Target, a DinB family protein from Acidobacteriaceae: MKSLAIAGDRAQLLARIAELCPADRACWGRMNAWQMVRHLTEAIRVPLGEKEVSEATGLFQRTLLKWGALWAPSPWPKGVPTMPELDQCRLGAETGDFELTRSDLLALISRLCEAGIEGRRHPYFGAMTRHEWLRWGYLHTDHHLRQFGR

Starting nanobody (VHH): QVQLQESGGGLVQAGGSLRLSCAASERSSNILRMGWFRQGPGKEREFAAAILWATGKAYYADSVKGRFTISRDNDKNTVYLQMNSLKPDDTAVYYCAARAYPGYFAITSPDEFDYWGQGTQVTVSS

Modelled complex:
């Protein structure tokens, strides 16, 4: 199973991020490439304790949904709504300095791997272990890279 | 919290060189970018140079491009500004600046930087 905890998996993911172009187009959804990189960046700030988001948690989300998302072999469903605080299309900015935002993402992935994140709460899955967070970080980033053909 | 300590300022003859250093406190992975701003006598603080920590991409003001070089040492959490071919107009207090959290302003904006050093004086005599 791939994870940010595995140096090889992390390196491959970082290489895929480095290949992104501002002109890349989504295969689904409404984000542009800049908004997607910003979304990934903002989502990583949640387990870092740098950003608070609304929770939509319950027993199902903390158990079956979490288990299915982290460990089932199926790809994540397309088009699942994100929390309002992370929805870059609703937050209004359509472009920015792509290289600056990509550099922030690369740095935040490294920060996530070094940070004390044990027990931090996911908006759907509730409290997660470090192992679960680093698995989530891989899956979430991979999902959006595939969204943009990378 | 990031604390910034500049060093390397001083008095130099026109045409000379200086190298400024700025060390950031504590956590080496906590920096997204660092830069230098300067404030000359009777002028507003202006952008001089910045570097993105993850990629090493550098940005320069037009007034210093070709003469100044910004670089970083990730292991020491330190940024350097090599200033060559100095002119009297380069006389200013030079401020180190850093950003630890994602930002979305232009890299040349002071609002893009959260933490500031106390400044180091550079004086270029004619």
């Amino acid at each position: 199973m791939k994870s940010l905890a595995i140096a090889g998996d992390r390196a491959q993911l970082l290489a895929r991020i480095a290949e992104l172009c501002p002109a890349d187009r989504a295969c689904w959804g409404r984000m542009n490439a800049w908004q997607m990189v910003r979304h990934l960046t903002e989502a990583i700030r949640v387990p870092l304790g740098e950003k608070e988001v609304s929770e939509a948690t319950g027993l199902f989300q903390r158990t079956l949904l979490k288990w299915g998302a982290l460990w089932a072999p199926s790809p994540w469903p397309k088009g699942v709504p994100t929390m309002p605080e992370l929805d870059q299309c609703r937050l209004g900015a359509e472009t920015g300095d792509f290289e600056l935002t990509r550099s922030d993402l690369l740095a935040l992935i490294s920060r996530l791997c070094e940070a004390g994140i044990e027990g931090r709460r996911h908006p759907y899955f509730g409290a997660m272990t470090r192992h679960e967070w680093l698995r989530w970080g891989y899956l979430h980033t991979d999902h959006h890279l595939r969204q943009f053909g990378r | 919290q990031v604390q910034l300590q500049e060093s390397g300022g001083g008095l130099v003859q026109a045409g000379g060189s200086l190298r400024l250093s700025c060390a950031a406190s504590e956590r080496s992975s906590n920096i997204l970018r660092m830069g230098w701003f300067r404030q000359g006598p009777g002028k507003e603080r202006e952008f001089a140079a910045a570097i993105l920590w993850a990629t090493g991409k550098a940005y320069y003001a037009d007034s210093v491009k070709g003469r100044f070089t910004i670089s970083r040492d990730n292991d020491k959490n330190t940024v350097y500004l090599q200033m060559n071919s100095l002119k009297p107009d380069d006389t200013a207090v030079y401020y180190c600046a850093a950003r630890a959290y994602p930002g979305y302003f232009a890299i040349t904006s002071p609002d893009e930087f959260d933490y500031w050093g106390q400044g180091t004086q550079v004086t270029v005599s004619s």

The site is mostly helical, comprising target W34, R38, T41, E42 and R45 and much of the stretch from E99 to R111, with E50 and D97 in loops. It mixes charged side chains with exposed leucines, and all three CDRs of the nanobody reach it. Residues are numbered sequentially along each chain, without an antibody numbering scheme. All structures and outcomes here are computed, so they predict binding rather than measure it.

The first design changes A to V at position 54, in CDR2, and is a better predicted binder. Like alanine, valine rests against target L106 and A107, and its larger nonpolar side chain probably fills that surface more fully. Binder Y104 gains packing against target E42, while binder L52 leaves target S103. The change is kept.

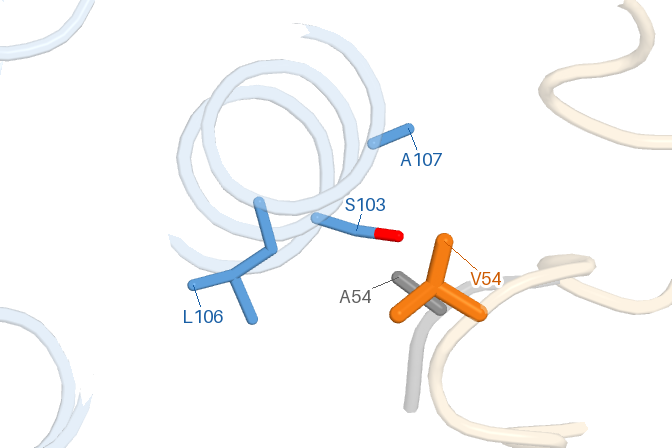
A to V at binder position 54 beside target S103, L106 and A107, with the old side chain gray, the new one orange and target residues blue. Here and below, any dashes link polar atoms that lie close in one sampled model; the discussion ignores those that don't recur across predictions.

Changing R to S at position 27, L to F at 32 and K to Y at 57 brings a large predicted loss. No reliable bound arrangement emerges. Of the three original residues, only L32 in CDR1 packs firmly, against target D104. A phenyl ring may crowd that spot, but the effects cannot be separated.

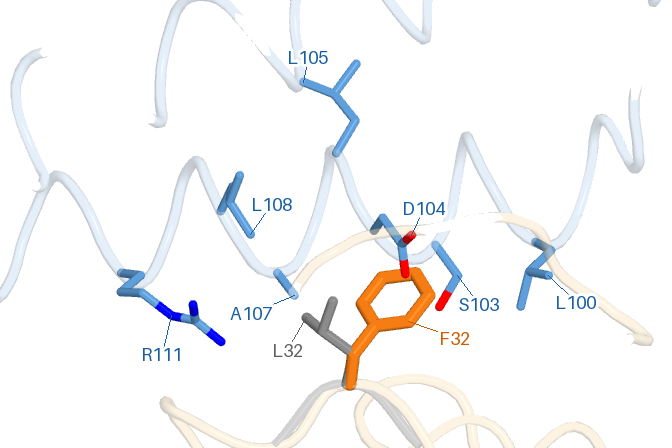
L to F at binder position 32, overlaid on the earlier design's pose, near target D104, L108 and R111.

A design with N to D at position 30, R to I at 33 and P to K at 102 is a far poorer predicted binder. It too cannot be placed with confidence. Isoleucine cannot form the salt bridge that R33 makes to target D104, and lysine puts a long, charged chain where CDR3 proline nestles against target T41, R45, D104 and L108. Either could be costly.

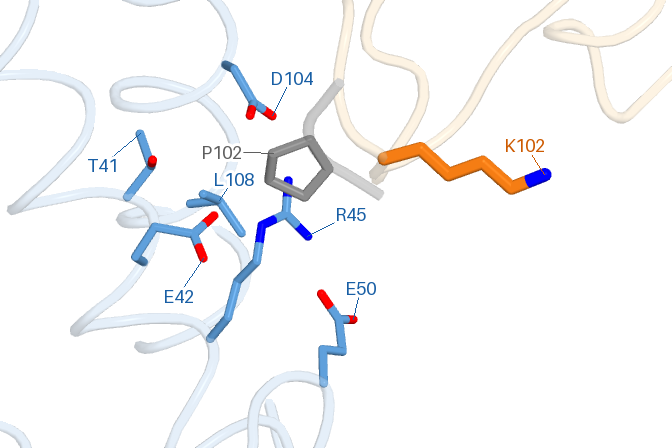
P to K at binder position 102, among target T41, R45, D104 and L108.

On its own, N to D at position 30 is predicted to be tolerated, with no clear gain. Both side chains only graze target R111, although binder L52 and T55 now pack against target S103. The change is not kept, but its neutrality points to positions 33 and 102 in the preceding loss.

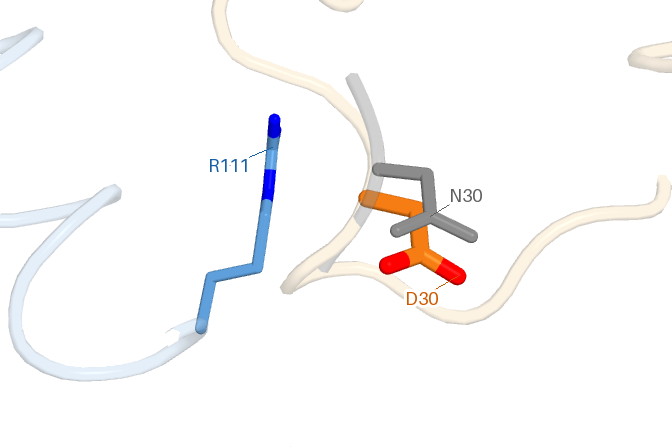
N to D at binder position 30, next to target R111.

With A to K at position 106, in CDR3, the design outperforms the best so far in silico. Alanine has no lasting target contact and lysine merely brushes target L100, so the benefit may be indirect. The backbone of binder G103 gains a hydrogen bond to target D104, and binder L52 and T55 settle against target S103. The lysine is carried forward.

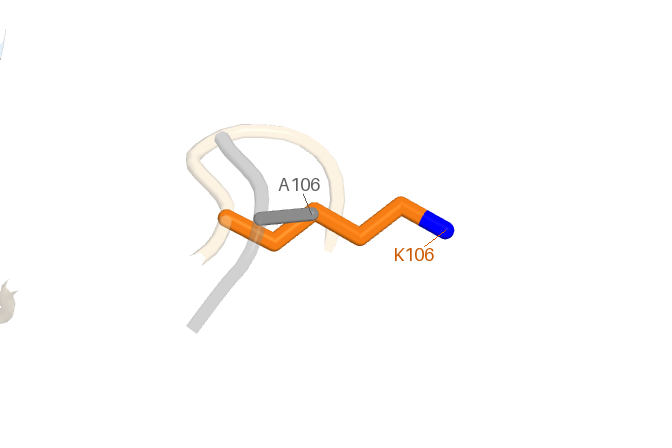
A to K at binder position 106, with no target residue near enough to draw.

Three changes, S to E at position 29, P to E at 102 and I to E at 107, are together predicted to be severely damaging. No dependable complex is found. Binder S29 and I107 are marginal contacts, whereas P102 is central. Losing its ring and adding negative charge near target D104 is a plausible cause, though not an isolated one.

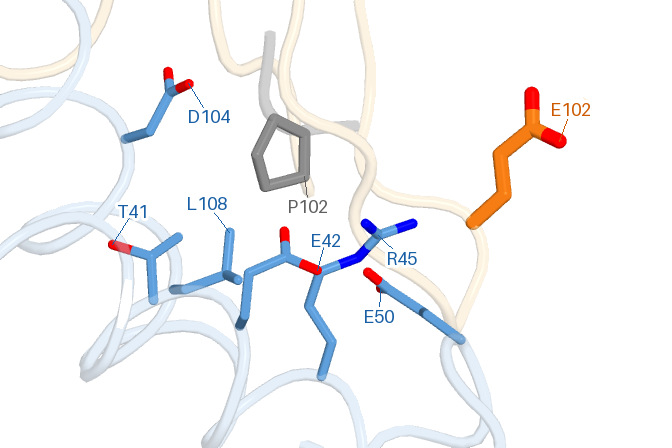
P to E at binder position 102, overlaid on the earlier design's pose, near target E42, R45 and D104.

The single change R to Y at position 33 gives a large predicted loss. The nanobody is left without a convincing placement. This CDR1 arginine both lies against target L100 and pairs with target D104. Tyrosine offers a packing surface but no positive charge, which suggests that the salt bridge anchors the interface.

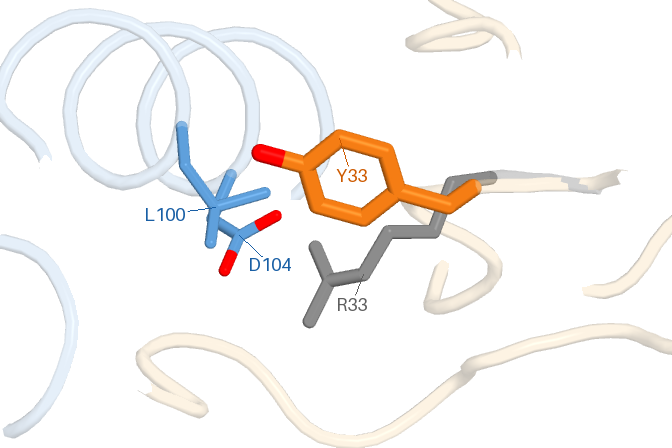
R to Y at binder position 33, overlaid on the earlier design's pose, with target L100 and D104.

Combining T to V at position 55, Y to F at 59 and Y to S at 104 makes a much poorer predicted binder. Binder Y104 lies against target W34, R38, T41, E42 and T101 and hydrogen bonds to E42 and, through its backbone, D97; serine keeps none of this. F59 trades a hydrogen bond to target D97 for packing on target L100, and V55 only skims target S103. Losing Y104 looks the most serious, but both other changes also remove a hydroxyl from the interface.

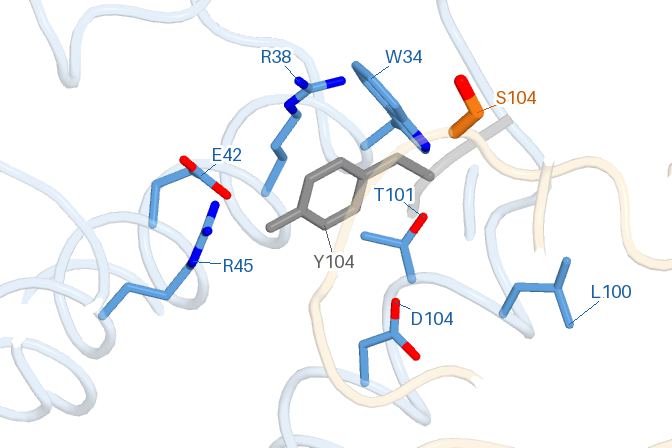
Y to S at binder position 104, facing target W34, R38, E42 and T101.

The design carrying N to W at position 30, V to Y at 54 and P to R at 102 underperforms badly in silico. Its binding mode is unresolved. Every replacement is bulkier: tyrosine may overfill the space by target L106 and A107, and arginine would meet the like charge of target R45. No single change can be blamed.

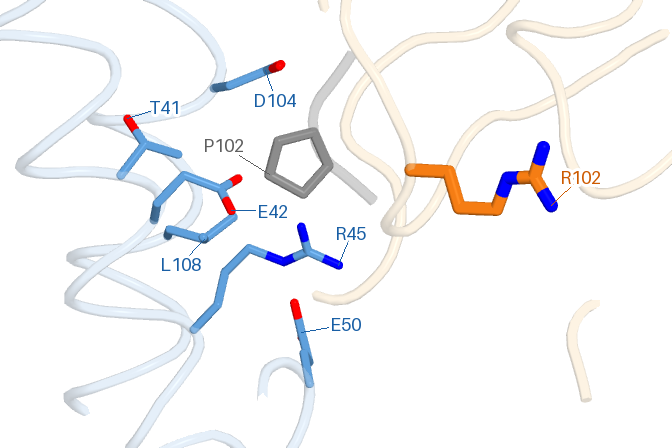
P to R at binder position 102, overlaid on the earlier design's pose, near target T41, R45 and L108.

A design with N to D at position 30, F to G at 105 and E to L at 112 yields a predicted gain. D30 now forms a salt bridge and a backbone hydrogen bond with target R111. In CDR3, G105 gives up the phenylalanine's packing on target W34, A93 and G96, and L112 lightly touches target L100. Binder Y59 gains packing on target D97, while binder Y104 loses its contacts with target T41 and D97. Since D30 alone was neutral earlier, the CDR3 changes may let the nanobody shift and complete the charge pair. All three are kept.

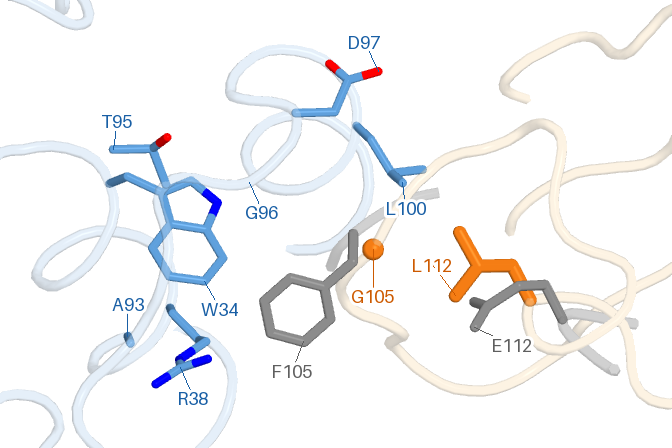
F to G at binder position 105 and E to L at 112, with target W34, A93, G96, D97 and L100.

Next, G to L at position 103 is predicted to be damaging. The glycine's backbone hydrogen bond to target D104 gives way to faint contact with target L100 and D104. The loop probably needs glycine's small size or flexibility to approach this closely.

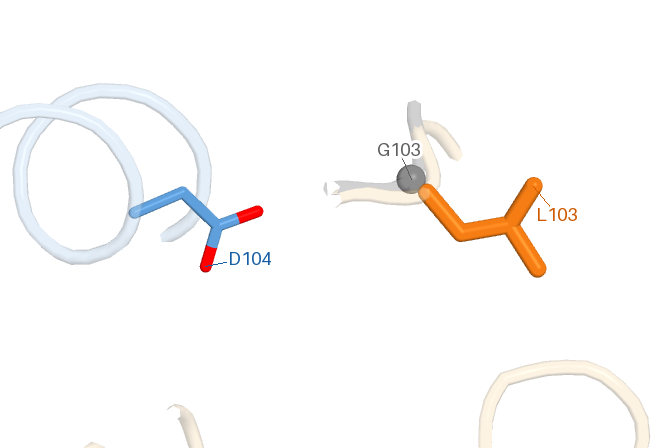
G to L at binder position 103, beside target D104.

Changing T to Y at position 55 produces a large predicted loss. Threonine packs against target S103, whereas tyrosine moves onto target L106, which binder V54 then loses. Binder D30 also loses its backbone hydrogen bond to target R111, and binder Y59 its packing on target D97. Despite new contacts from binder S29 and I107, the ring seems to push the nanobody out of its fit.

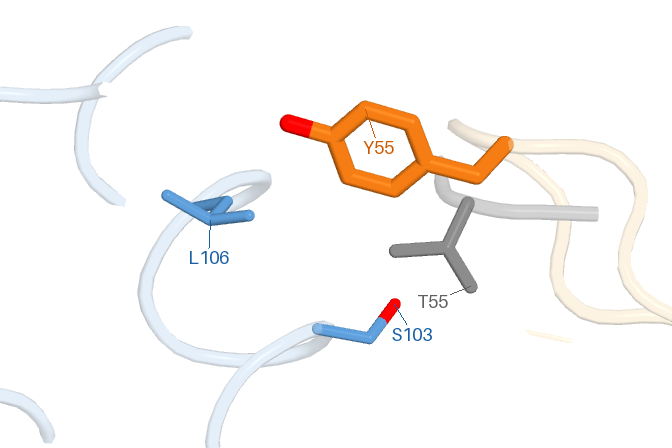
T to Y at binder position 55, by target S103 and L106.

Together, R to Y at position 33, Y to R at 59 and Y to W at 104 make a far poorer predicted binder. Y33 retains target L100 but loses the salt bridge to D104, and W104 keeps only target T101. New salt bridges, from binder R59 to target D97 and binder K57 to target E99, do not compensate. The change at 33 was very costly alone, so the other two cannot be judged here.

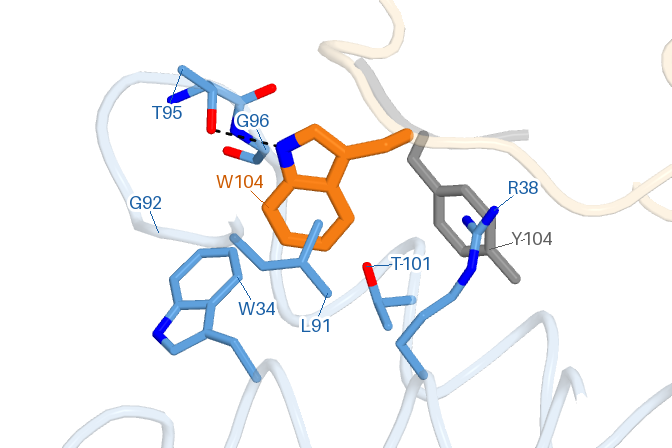
Y to W at binder position 104, near target W34, R38 and T101.

T to S at position 108 leaves predicted binding essentially unchanged. Neither residue at this CDR3 position has a stable target contact, and the threonine stays.

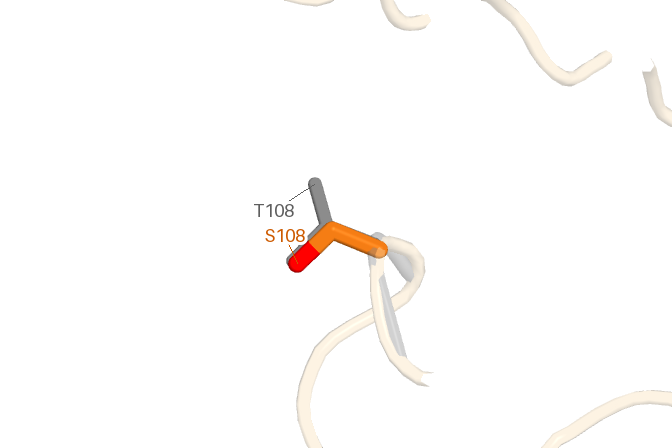
T to S at binder position 108, with no target residue within drawing range.

A to N at position 100 is predicted to be tolerated, without benefit. This CDR3 residue hydrogen bonds to target R111 through its backbone, which asparagine does equally. The alanine is retained.

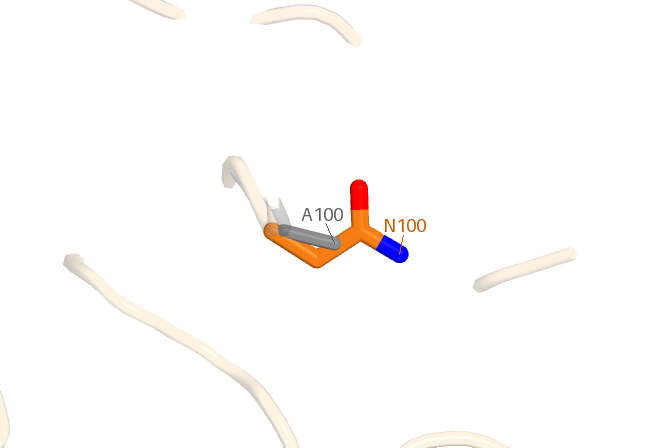
A to N at binder position 100, with no target residue close enough to show.

The best design overall carries D30, V54, G105, K106 and L112. It is a far better predicted binder than the start, although its modelled interface is only moderately confident.

Final nanobody: QVQLQESGGGLVQAGGSLRLSCAASERSSDILRMGWFRQGPGKEREFAAAILWVTGKAYYADSVKGRFTISRDNDKNTVYLQMNSLKPDDTAVYYCAARAYPGYGKITSPDLFDYWGQGTQVTVSS

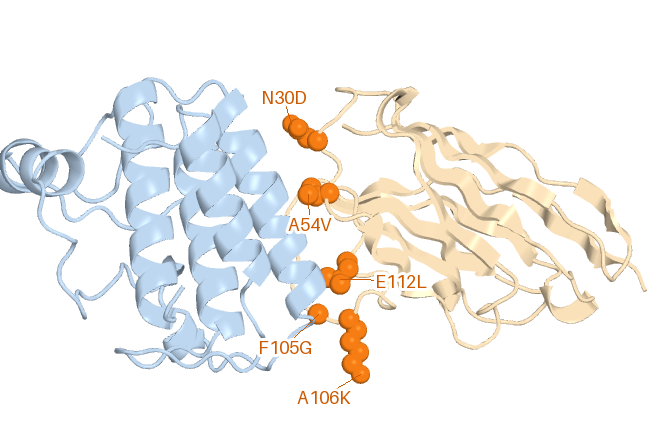
The final complex, with the target pale blue, the binder pale orange and side chains that differ from the start as orange spheres.

The predictions favor a binder with arginine at 33 to pair with target D104, glycine at 103 to bring the backbone to that same aspartate, and compact side chains in CDR2: valine at 54 against target L106 and A107, and threonine at 55 against target S103. On evidence from combined changes only, they also favor keeping L32, P102, and the tyrosines at 59 and 104 that hydrogen bond to target D97 and E42. Lysine at 106 is predicted to help, as is aspartate at 30, opposite target R111, when accompanied by G105 and L112. Positions 100 and 108 accept the modest changes tried. The changes to avoid are tyrosine at 33 or 55, leucine at 103 and, less certainly, a charged residue at 102.